Interviewer: The target is acyl carrier protein from Gammaproteobacteria: MTISFENLQGDLAEILDVKVTEVTADTELTGSEHWDSFAMLSAVALVTQYTEKQVTLGDLSHLATINDFISLLKKLKES

The starting nanobody, numbered sequentially along its chain, is: QVQLVESGGGLVQPGRSLRLSCAASGYTRSIVVAAWYRQAPGKQRELVASILGRSGINYADSVKGRFTISRDNGKNTVYLQMNSLKPEDTAVYYCNVLLGLYWGQGTQVTVSS

Folding the sequences together gives this model.
């Protein structure tokens, strides 16, 4: 499964409960009301889907933007 | 408070189909991650199918090609279409969302001649 913004955009829009057209790689996570514990639990599942690895809510709670989330996925897949 | 209610179970003959529904109330967002589990008498609860977003679908080997998980976010509902049912599919079926944060009470499926 290829890790890219284009492949993740739809799922991230649903996780954040926003329109897909409002989602960019610079979309804010930490500090946004949309990046709550429910969103982070869904994102844990998304991490496992792309990397087969598990992360904690703590691992996700400090990500600033979607691009940081994508970088995390790429790093986890390479390890 | 989030509540999940399963429905659509029943008694059917082998080879027939059933469609299970899992409706969520009190949850203000779309259901992105959900799963169906089942528990037969004397057995542990086992994963049947899971869904994440638009592309993350997995099935237990025993149901591949016969069962289909889907969702309708307009209704906050997750479905399990069960075709070609076998006696071995007899179990209580449970849905959950958010990696097991919320569980339904279950719906009985019995496949018997």
């Amino acid at each position: 499964m290829t890790i890219s913004f284009e492949n993740l955009q739809g799922d991230l829009a649903e996780i954040l409960d926003v329109k897909v057209t409002e989602v960019t790689a610079d979309t804010e996570l930490t500090g946004s009301e949309h990046w709550d514990s429910f969103a982070m639990l869904s994102a844990v599942a998304l991490v496992t889907q792309y990397t087969e690895k598990q992360v904690t809510l703590g691992d996700l709670s400090h990500l600033a933007t979607i691009n940081d989330f994508i970088s995390l996925l790429k790093k986890l897949k390479e390890s | 408070q989030v509540q999940l209610v399963e429905s659509g179970g029943g008694l059917v003959q082998p080879g027939r189909s059933l469609r299970l529904s899992c409706a969520a109330s009190g949850y203000t967002r779309s259901i992105v991650v959900a799963a169906w589990y089942r528990q037969a008498p004397g057995k542990q609860r086992e994963l049947v199918a899971s869904i994440l977003g638009r592309s993350g679908i997995n099935y237990a080997d025993s149901v591949k090609g016969r069962f289909t998980i889907s969702r309708d976010n307009g209704k906050n509902t997750v479905y399990l279409q069960m075709n070609s049912l076998k006696p071995e599919d007899t179990a209580v079926y449970y849905c959950n969302v958010l990696l097991g944060l919320y569980w339904g009470q279950g719906t009985q499926v019995t496949v018997s001649s």

Every structure and outcome here is predicted, and none is measured.

The first trial is L99Y/L101M. Would swapping the starting design for this variant improve our hit?

Designer: No, it's predicted to be a large setback. In the binder's CDR3, Leu99 rests against target Val44 and Ala45, and Leu101 against target Phe38 and Leu41. With tyrosine and methionine there, the nanobody has no reliable placement on the target. The pair may fit this hydrophobic helix poorly, but the trial can't apportion the blame.

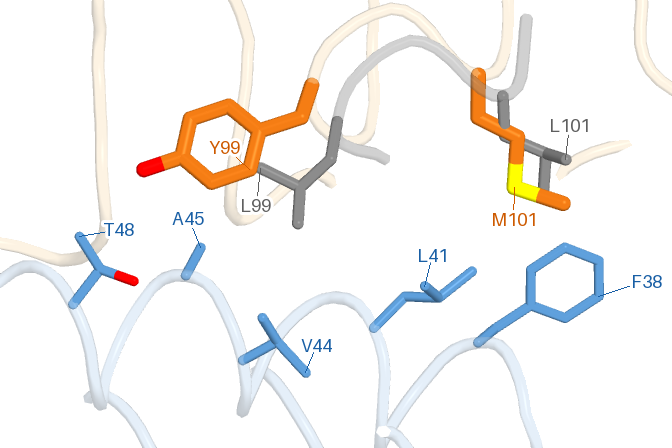
L99Y/L101M beside target Phe38, Leu41, Val44 and Ala45, with old side chains gray, new ones orange and target residues blue. Only one of the repeated predictions is pictured each time, with dashes for its possible hydrogen bonds; the text follows the consensus of the predictions, so the two can differ.

Interviewer: What's the verdict on L99F alone?

Designer: Unfavourable, with much weaker predicted binding. Again no dependable bound arrangement emerges. Phenylalanine is hydrophobic like leucine, so the likely trouble is the size and rigidity of its ring against target Val44 and Ala45.

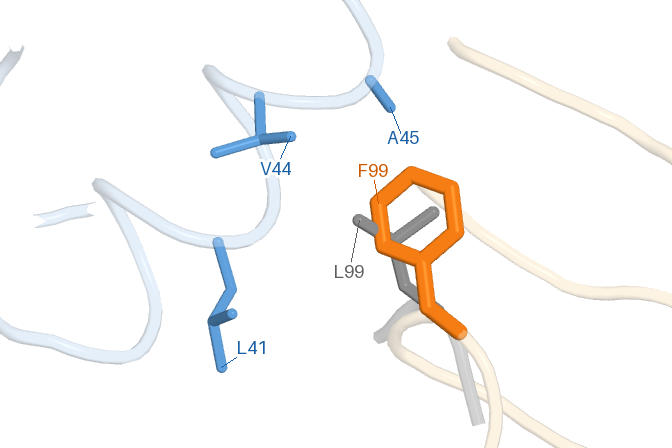
L99F beside target Leu41, Val44 and Ala45.

Interviewer: Assess whether V32F/R54S damages binding.

Designer: It doesn't; predicted binding improves, and this becomes the current lead. In CDR1, Val32 touches target Glu14 and Ile15, while phenylalanine also reaches Asp11 and Ser42, spanning two helices. In CDR2, Ser54 gives up arginine's contact with target Gly10, keeps the backbone hydrogen bond to Asp11 and adds another hydrogen bond to it. Binder Ser30 gains a hydrogen bond to target Glu14, though binder Val33 loses target Ser42. Either substitution, or both, could supply the gain.

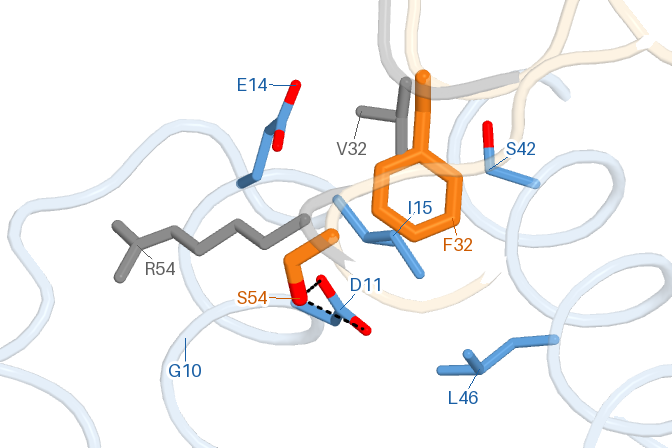
V32F/R54S beside target Gly10, Asp11, Glu14, Ile15 and Ser42.

Interviewer: Would L99Q tighten or loosen the grip on the target?

Designer: Loosen it, by the prediction. Glutamine still meets target Ala45 but lets go of Val44. Its polar amide is probably a poor replacement for leucine's branched hydrocarbon tip on this nonpolar patch.

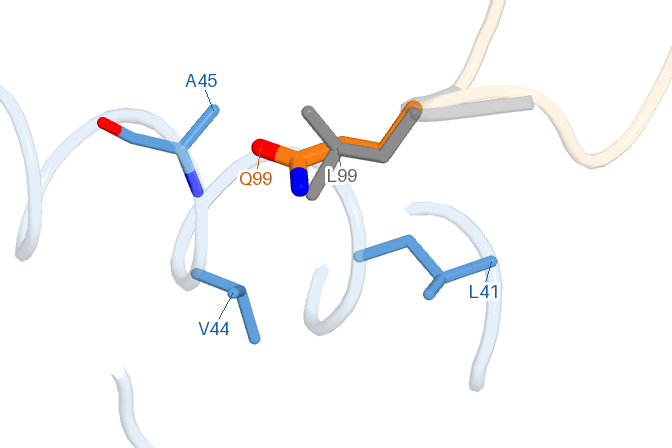
L99Q beside target Leu41, Val44 and Ala45.

Interviewer: Gain, loss or no change from S54D/S55P?

Designer: A large predicted loss. Binder Ser54's hydrogen bonds to target Asp11 disappear, and the new aspartate only grazes that residue, plausibly because the negative charges repel. Binder position 55 hardly meets target Gln49 before or after, but proline restricts the backbone and may also distort CDR2.

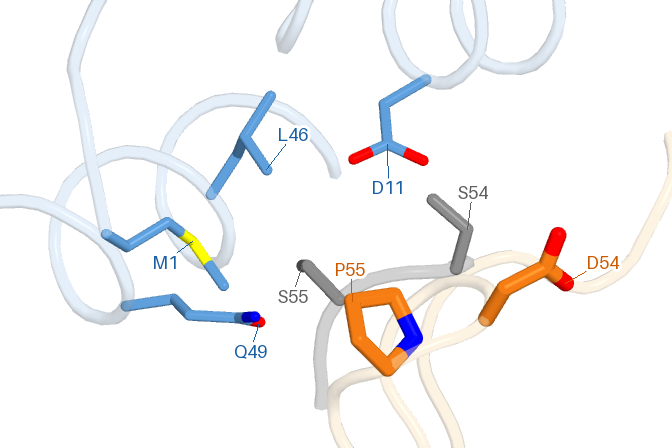
S54D/S55P beside target Asp11, Leu46 and Gln49.

Interviewer: Would replacing the current lead with the F32I variant improve our hit?

Designer: No, a large setback is expected. Isoleucine retains target Asp11, Glu14 and Ile15 but falls short of Ser42, which binder Val33 picks up again. Hydrogen bonds from binder Ser30 to target Glu14 and from binder Ser54 to target Asp11 are lost, as is binder Leu52's contact with target Gln49. The ring seems to seat the surrounding loops as well as fill space.

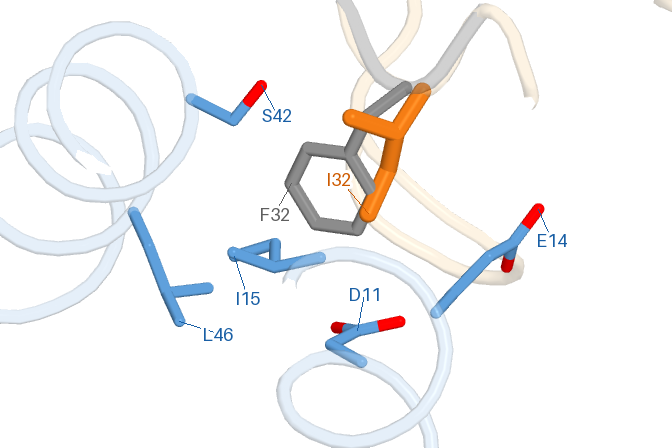
F32I beside target Asp11, Glu14, Ile15 and Ser42.

Interviewer: What's the verdict on L99I/Y102F?

Designer: Neutral. Predicted binding is about the same, and the current lead stays. Binder Ile99 shifts along the hydrophobic patch, keeping target Val44 and trading Ala45 for Leu41. Binder Phe102 lies against target Phe38 just as tyrosine does, which suggests the hydroxyl adds little.

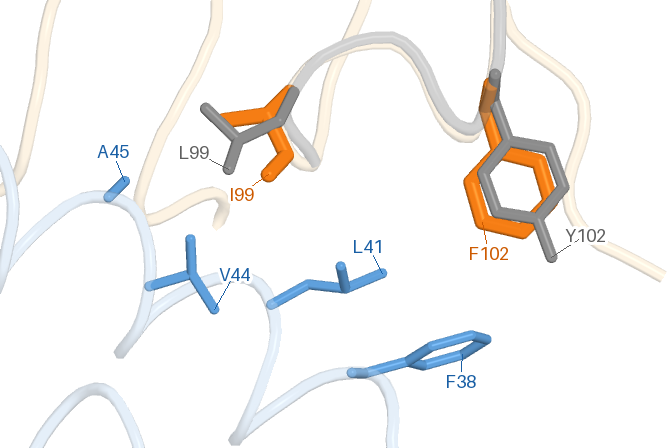
L99I/Y102F beside target Phe38, Leu41, Val44 and Ala45.

Interviewer: Does L98P/L101F damage binding?

Designer: It does; modelled binding suffers badly. Both CDR3 leucines contact target Phe38 and Leu41. Afterwards neither position reaches Phe38, and the proline merely brushes Leu41. Binder Ser30 and Ser54 also lose their hydrogen bonds to target Glu14 and Asp11, so disturbing CDR3 may shift the whole nanobody.

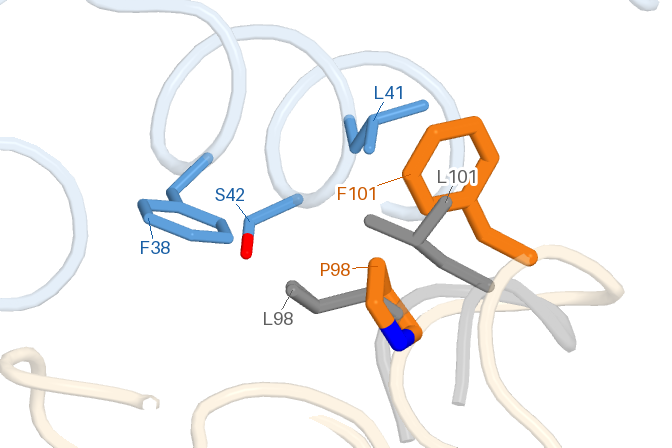
L98P/L101F beside target Phe38, Leu41 and Ser42.

Interviewer: Would R29L tighten or loosen the grip?

Designer: It's predicted to loosen it greatly. Arg29, in CDR1, forms a salt bridge with target Asp36 and hydrogen bonds to the target backbone at Ile15 and His34. Leucine's side chain has neither charge nor hydrogen bond donors, and keeps only the contact with target Asp17. Binder Tyr27 also comes away from target Phe38. The arginine looks like a polar anchor.

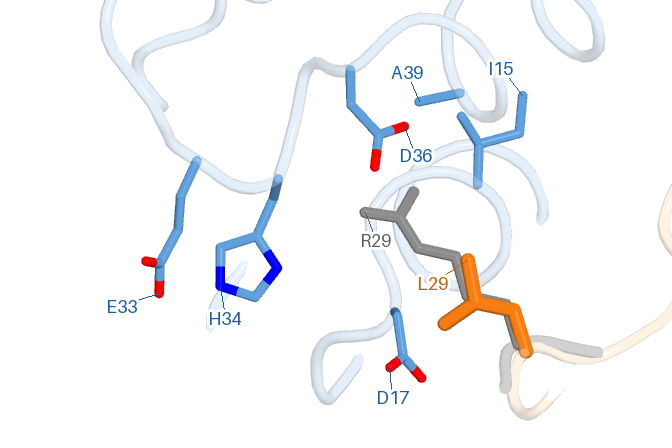
R29L beside target Ile15, Asp17, His34 and Asp36.

Interviewer: Gain, loss or no change from T28S/F32V?

Designer: A predicted loss. Binder position 28 has no lasting contact with the target either way. Restoring valine at 32 gives up target Asp11 and Ser42. Binder Val33 regains the latter, but binder Ser30 and Leu52 leave target Glu14 and Gln49. The resemblance to F32I points to the missing ring, though T28S may contribute.

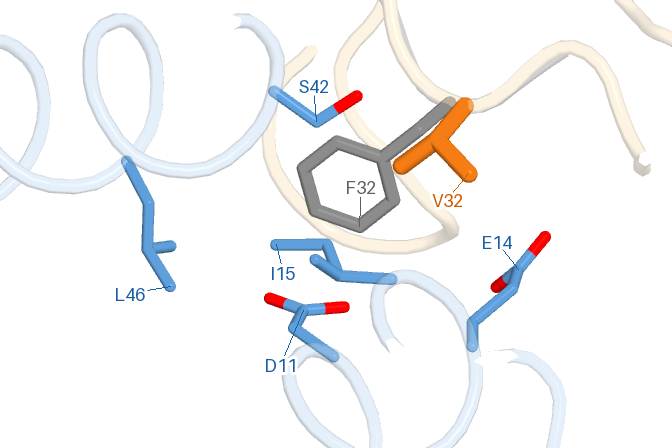
F32V beside target Asp11, Glu14, Ile15 and Ser42.

Interviewer: Would swapping the current lead for L99I/L101F be an improvement?

Designer: No, it's a large computed setback. Binder Ile99 holds on to target Val44 and Ala45, whereas binder Phe101 keeps target Leu41 and loses Phe38. Since L99I is tolerated alongside Y102F, L101F is the likelier cause. Placing one aromatic ring near another doesn't ensure that they meet.

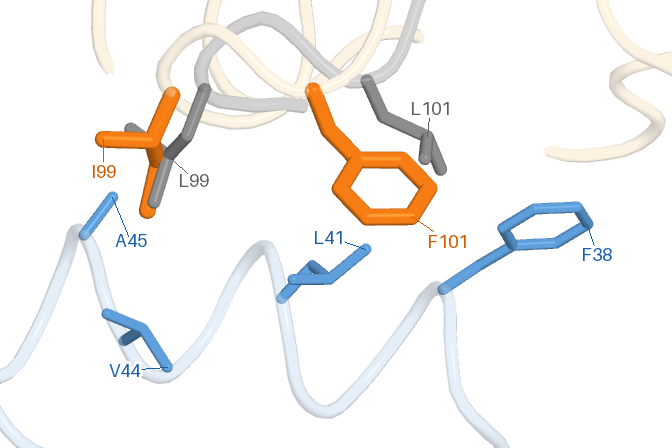
L99I/L101F beside target Phe38, Leu41, Val44 and Ala45.

Interviewer: What's the verdict on S30Y/L101F?

Designer: Unfavourable, with far weaker binding expected. Binder Tyr30 still touches target Glu14 but lacks serine's hydrogen bond, perhaps because its hydroxyl sits much farther from the backbone. Binder Phe101 again misses target Phe38. Both losses could matter.

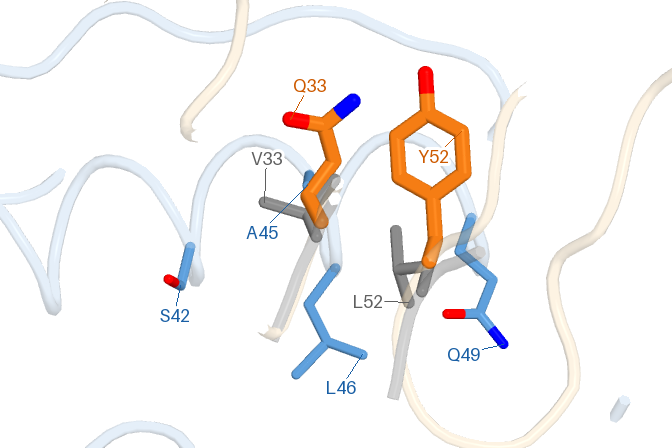
V33Q/L52Y beside target Ser42, Ala45, Leu46 and Gln49.

Interviewer: In sequence, the trial just ahead of that one is V33Q/L52Y, made on the same lead. Does it damage binding?

Designer: It does; predicted binding falls sharply, as with S30Y/L101F. Binder Gln33 touches target Ala45 as valine does, but brings an amide to a nonpolar spot. In CDR2, Leu52 meets target Ala45, Leu46 and Gln49, while tyrosine retains only Ala45. A new hydrogen bond from binder Ser55 to target Gln49 doesn't compensate. Two larger side chains may crowd this helix.

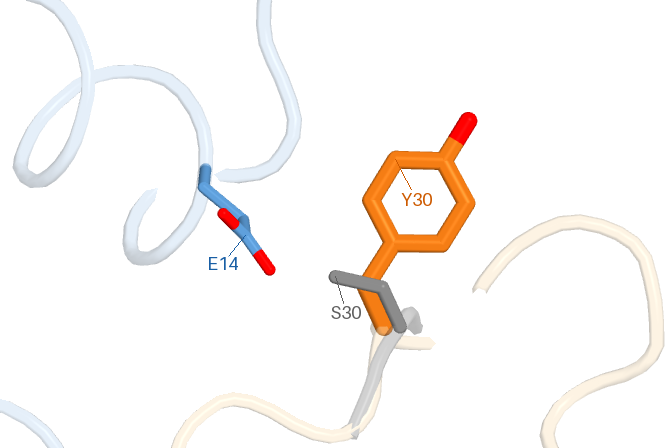
S30Y beside target Glu14.

Interviewer: Would I31D tighten or loosen the grip?

Designer: Loosen it severely, in the prediction. Ile31, in CDR1, only skims target Glu14, yet with aspartate the nanobody can't be placed reliably. Direct contact doesn't explain that much harm. The new charge may repel Glu14, or isoleucine may support the loop's shape.

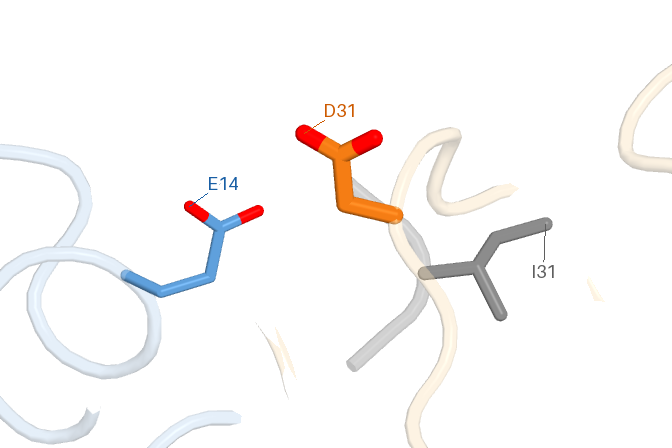
I31D beside target Glu14.

Interviewer: Gain, loss or no change from L52T?

Designer: A predicted gain, so L52T joins V32F/R54S in the current lead. Threonine keeps target Ala45 and gives up leucine's contacts with Leu46 and Gln49, so the contacts don't account for the improvement. Possibly a smaller, more polar side chain lets CDR2 settle more easily against the helix.

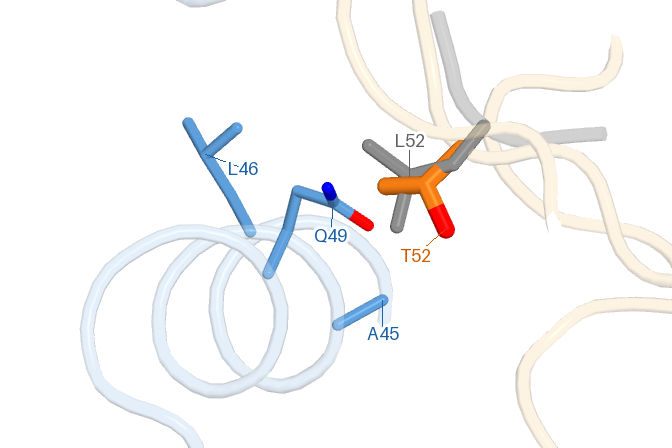
L52T beside target Ala45, Leu46 and Gln49.

Interviewer: Would trading the current lead for its N58F variant improve our hit?

Designer: No, it's predicted to be a lateral change, and it isn't kept. Neither asparagine nor phenylalanine at this CDR2 position touches the target consistently, so the added hydrophobic surface apparently has nothing to engage.

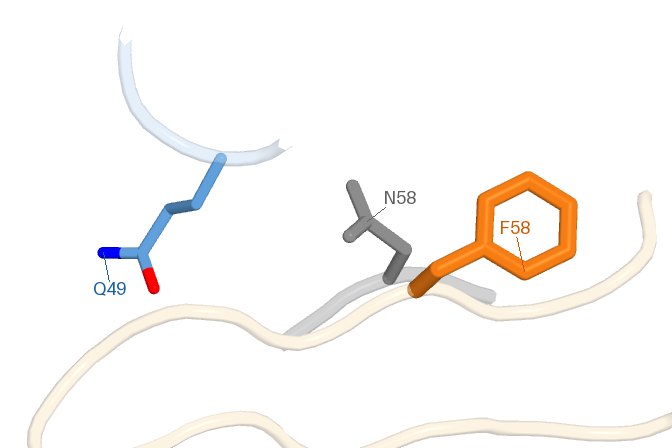
N58F with target Gln49.

Interviewer: What's the verdict on L98F?

Designer: Favourable: computed binding improves, and the current lead takes it on. Binder Phe98 keeps leucine's partners, target Phe38 and Leu41. Compared with the preceding lead, binder Val2 and Tyr102 gain contact with target Phe38, and framework Lys75 forms a salt bridge with target Glu14. The broader ring may draw the hydrophobic cluster together and adjust how the nanobody sits.

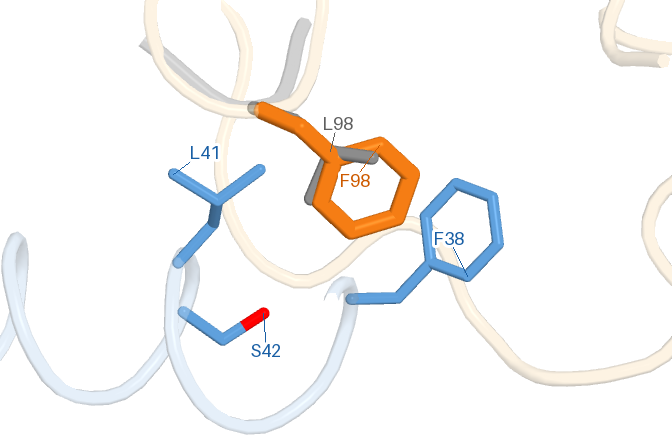
L98F beside target Phe38, Leu41 and Ser42.

Interviewer: Assess whether F32R damages binding.

Designer: It does; predicted binding suffers heavily. Binder Phe32 now lies against target Asp11, Glu14, Ile15, Ser42 and Leu46, and arginine leaves no convincing bound structure. The nearby acids might seem to invite a positive charge, but the site probably needs a flat, nonpolar ring against Ile15 and Leu46.

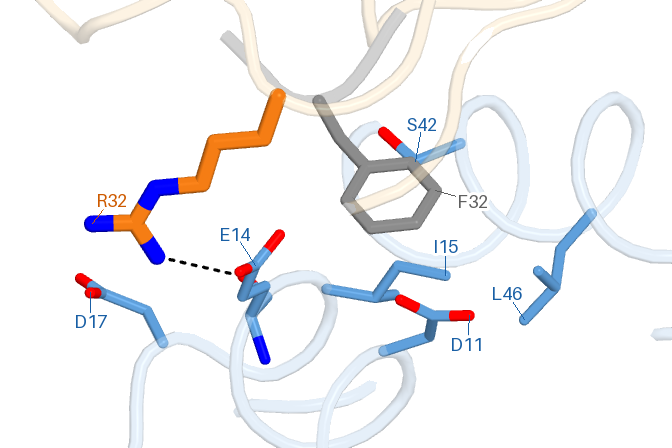
F32R beside target Asp11, Glu14, Ile15, Asp17, Ser42 and Leu46.

Interviewer: Would F32R/L99V tighten or loosen the grip?

Designer: It's expected to loosen it greatly, again with no trustworthy placement. The shorter valine might reach target Val44 and Ala45 less well, but F32R is so damaging alone that L99V can't be judged.

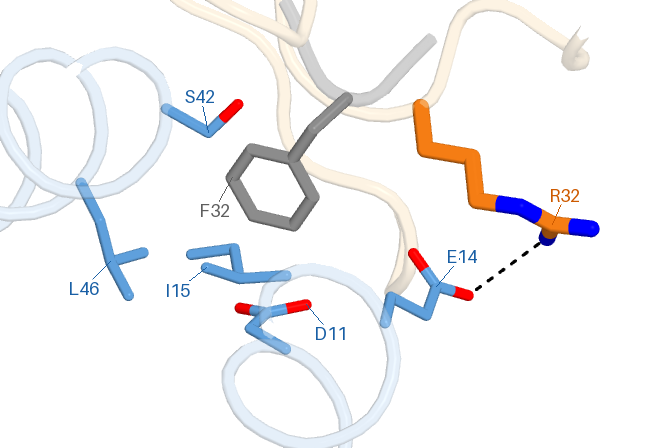
F32R beside target Asp11, Glu14, Ile15, Ser42 and Leu46.

Interviewer: Which design is best overall?

Designer: The one carrying V32F/L52T/R54S/L98F, which has a confidently modelled interface and is predicted to bind far better than the start: QVQLVESGGGLVQPGRSLRLSCAASGYTRSIFVAAWYRQAPGKQRELVASITGSSGINYADSVKGRFTISRDNGKNTVYLQMNSLKPEDTAVYYCNVFLGLYWGQGTQVTVSS

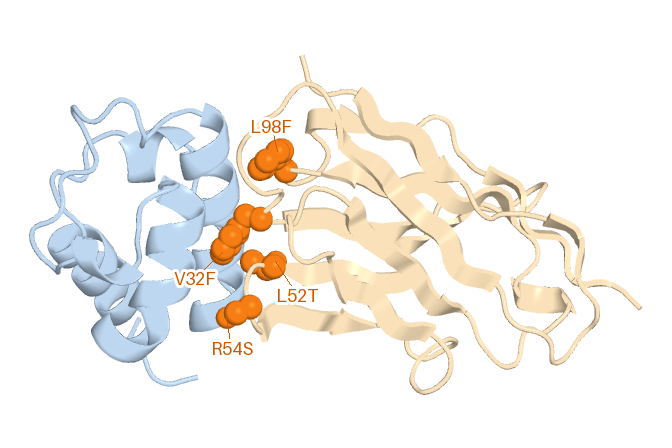
The final complex, with the target pale blue, the binder pale orange and side chains that differ from the start as orange spheres.

Interviewer: What does this target want from a binder?

Designer: The predictions favour closely fitted hydrophobic side chains with polar anchors around them. Binder Phe32 spans two target helices, and isoleucine or arginine there does far worse. The target's Phe38 and Leu41 suit binder Phe98 and Leu101, with binder Val2, Tyr27 and Tyr102 also surrounding Phe38. The patch at target Val44 and Ala45 prefers a medium aliphatic residue at binder position 99, leucine or probably isoleucine. Target Ala45 also meets binder Val33 and Thr52, and at 52 threonine outperforms leucine.

The target's acidic residues favour positive charges and small hydrogen bond donors. Binder Arg29 pairs with target Asp36, binder Ser54 with target Asp11, and binder Ser30, Arg71 and Lys75 with target Glu14.

On the binder, the predictions argue against a ring or an amide at 99, aspartate at 31, and removing Arg29 or Phe32. Phenylalanine at 101, proline at 55 or 98, aspartate at 54 and larger residues at 30, 33 and 52 also look risky, though each appears only in paired substitutions.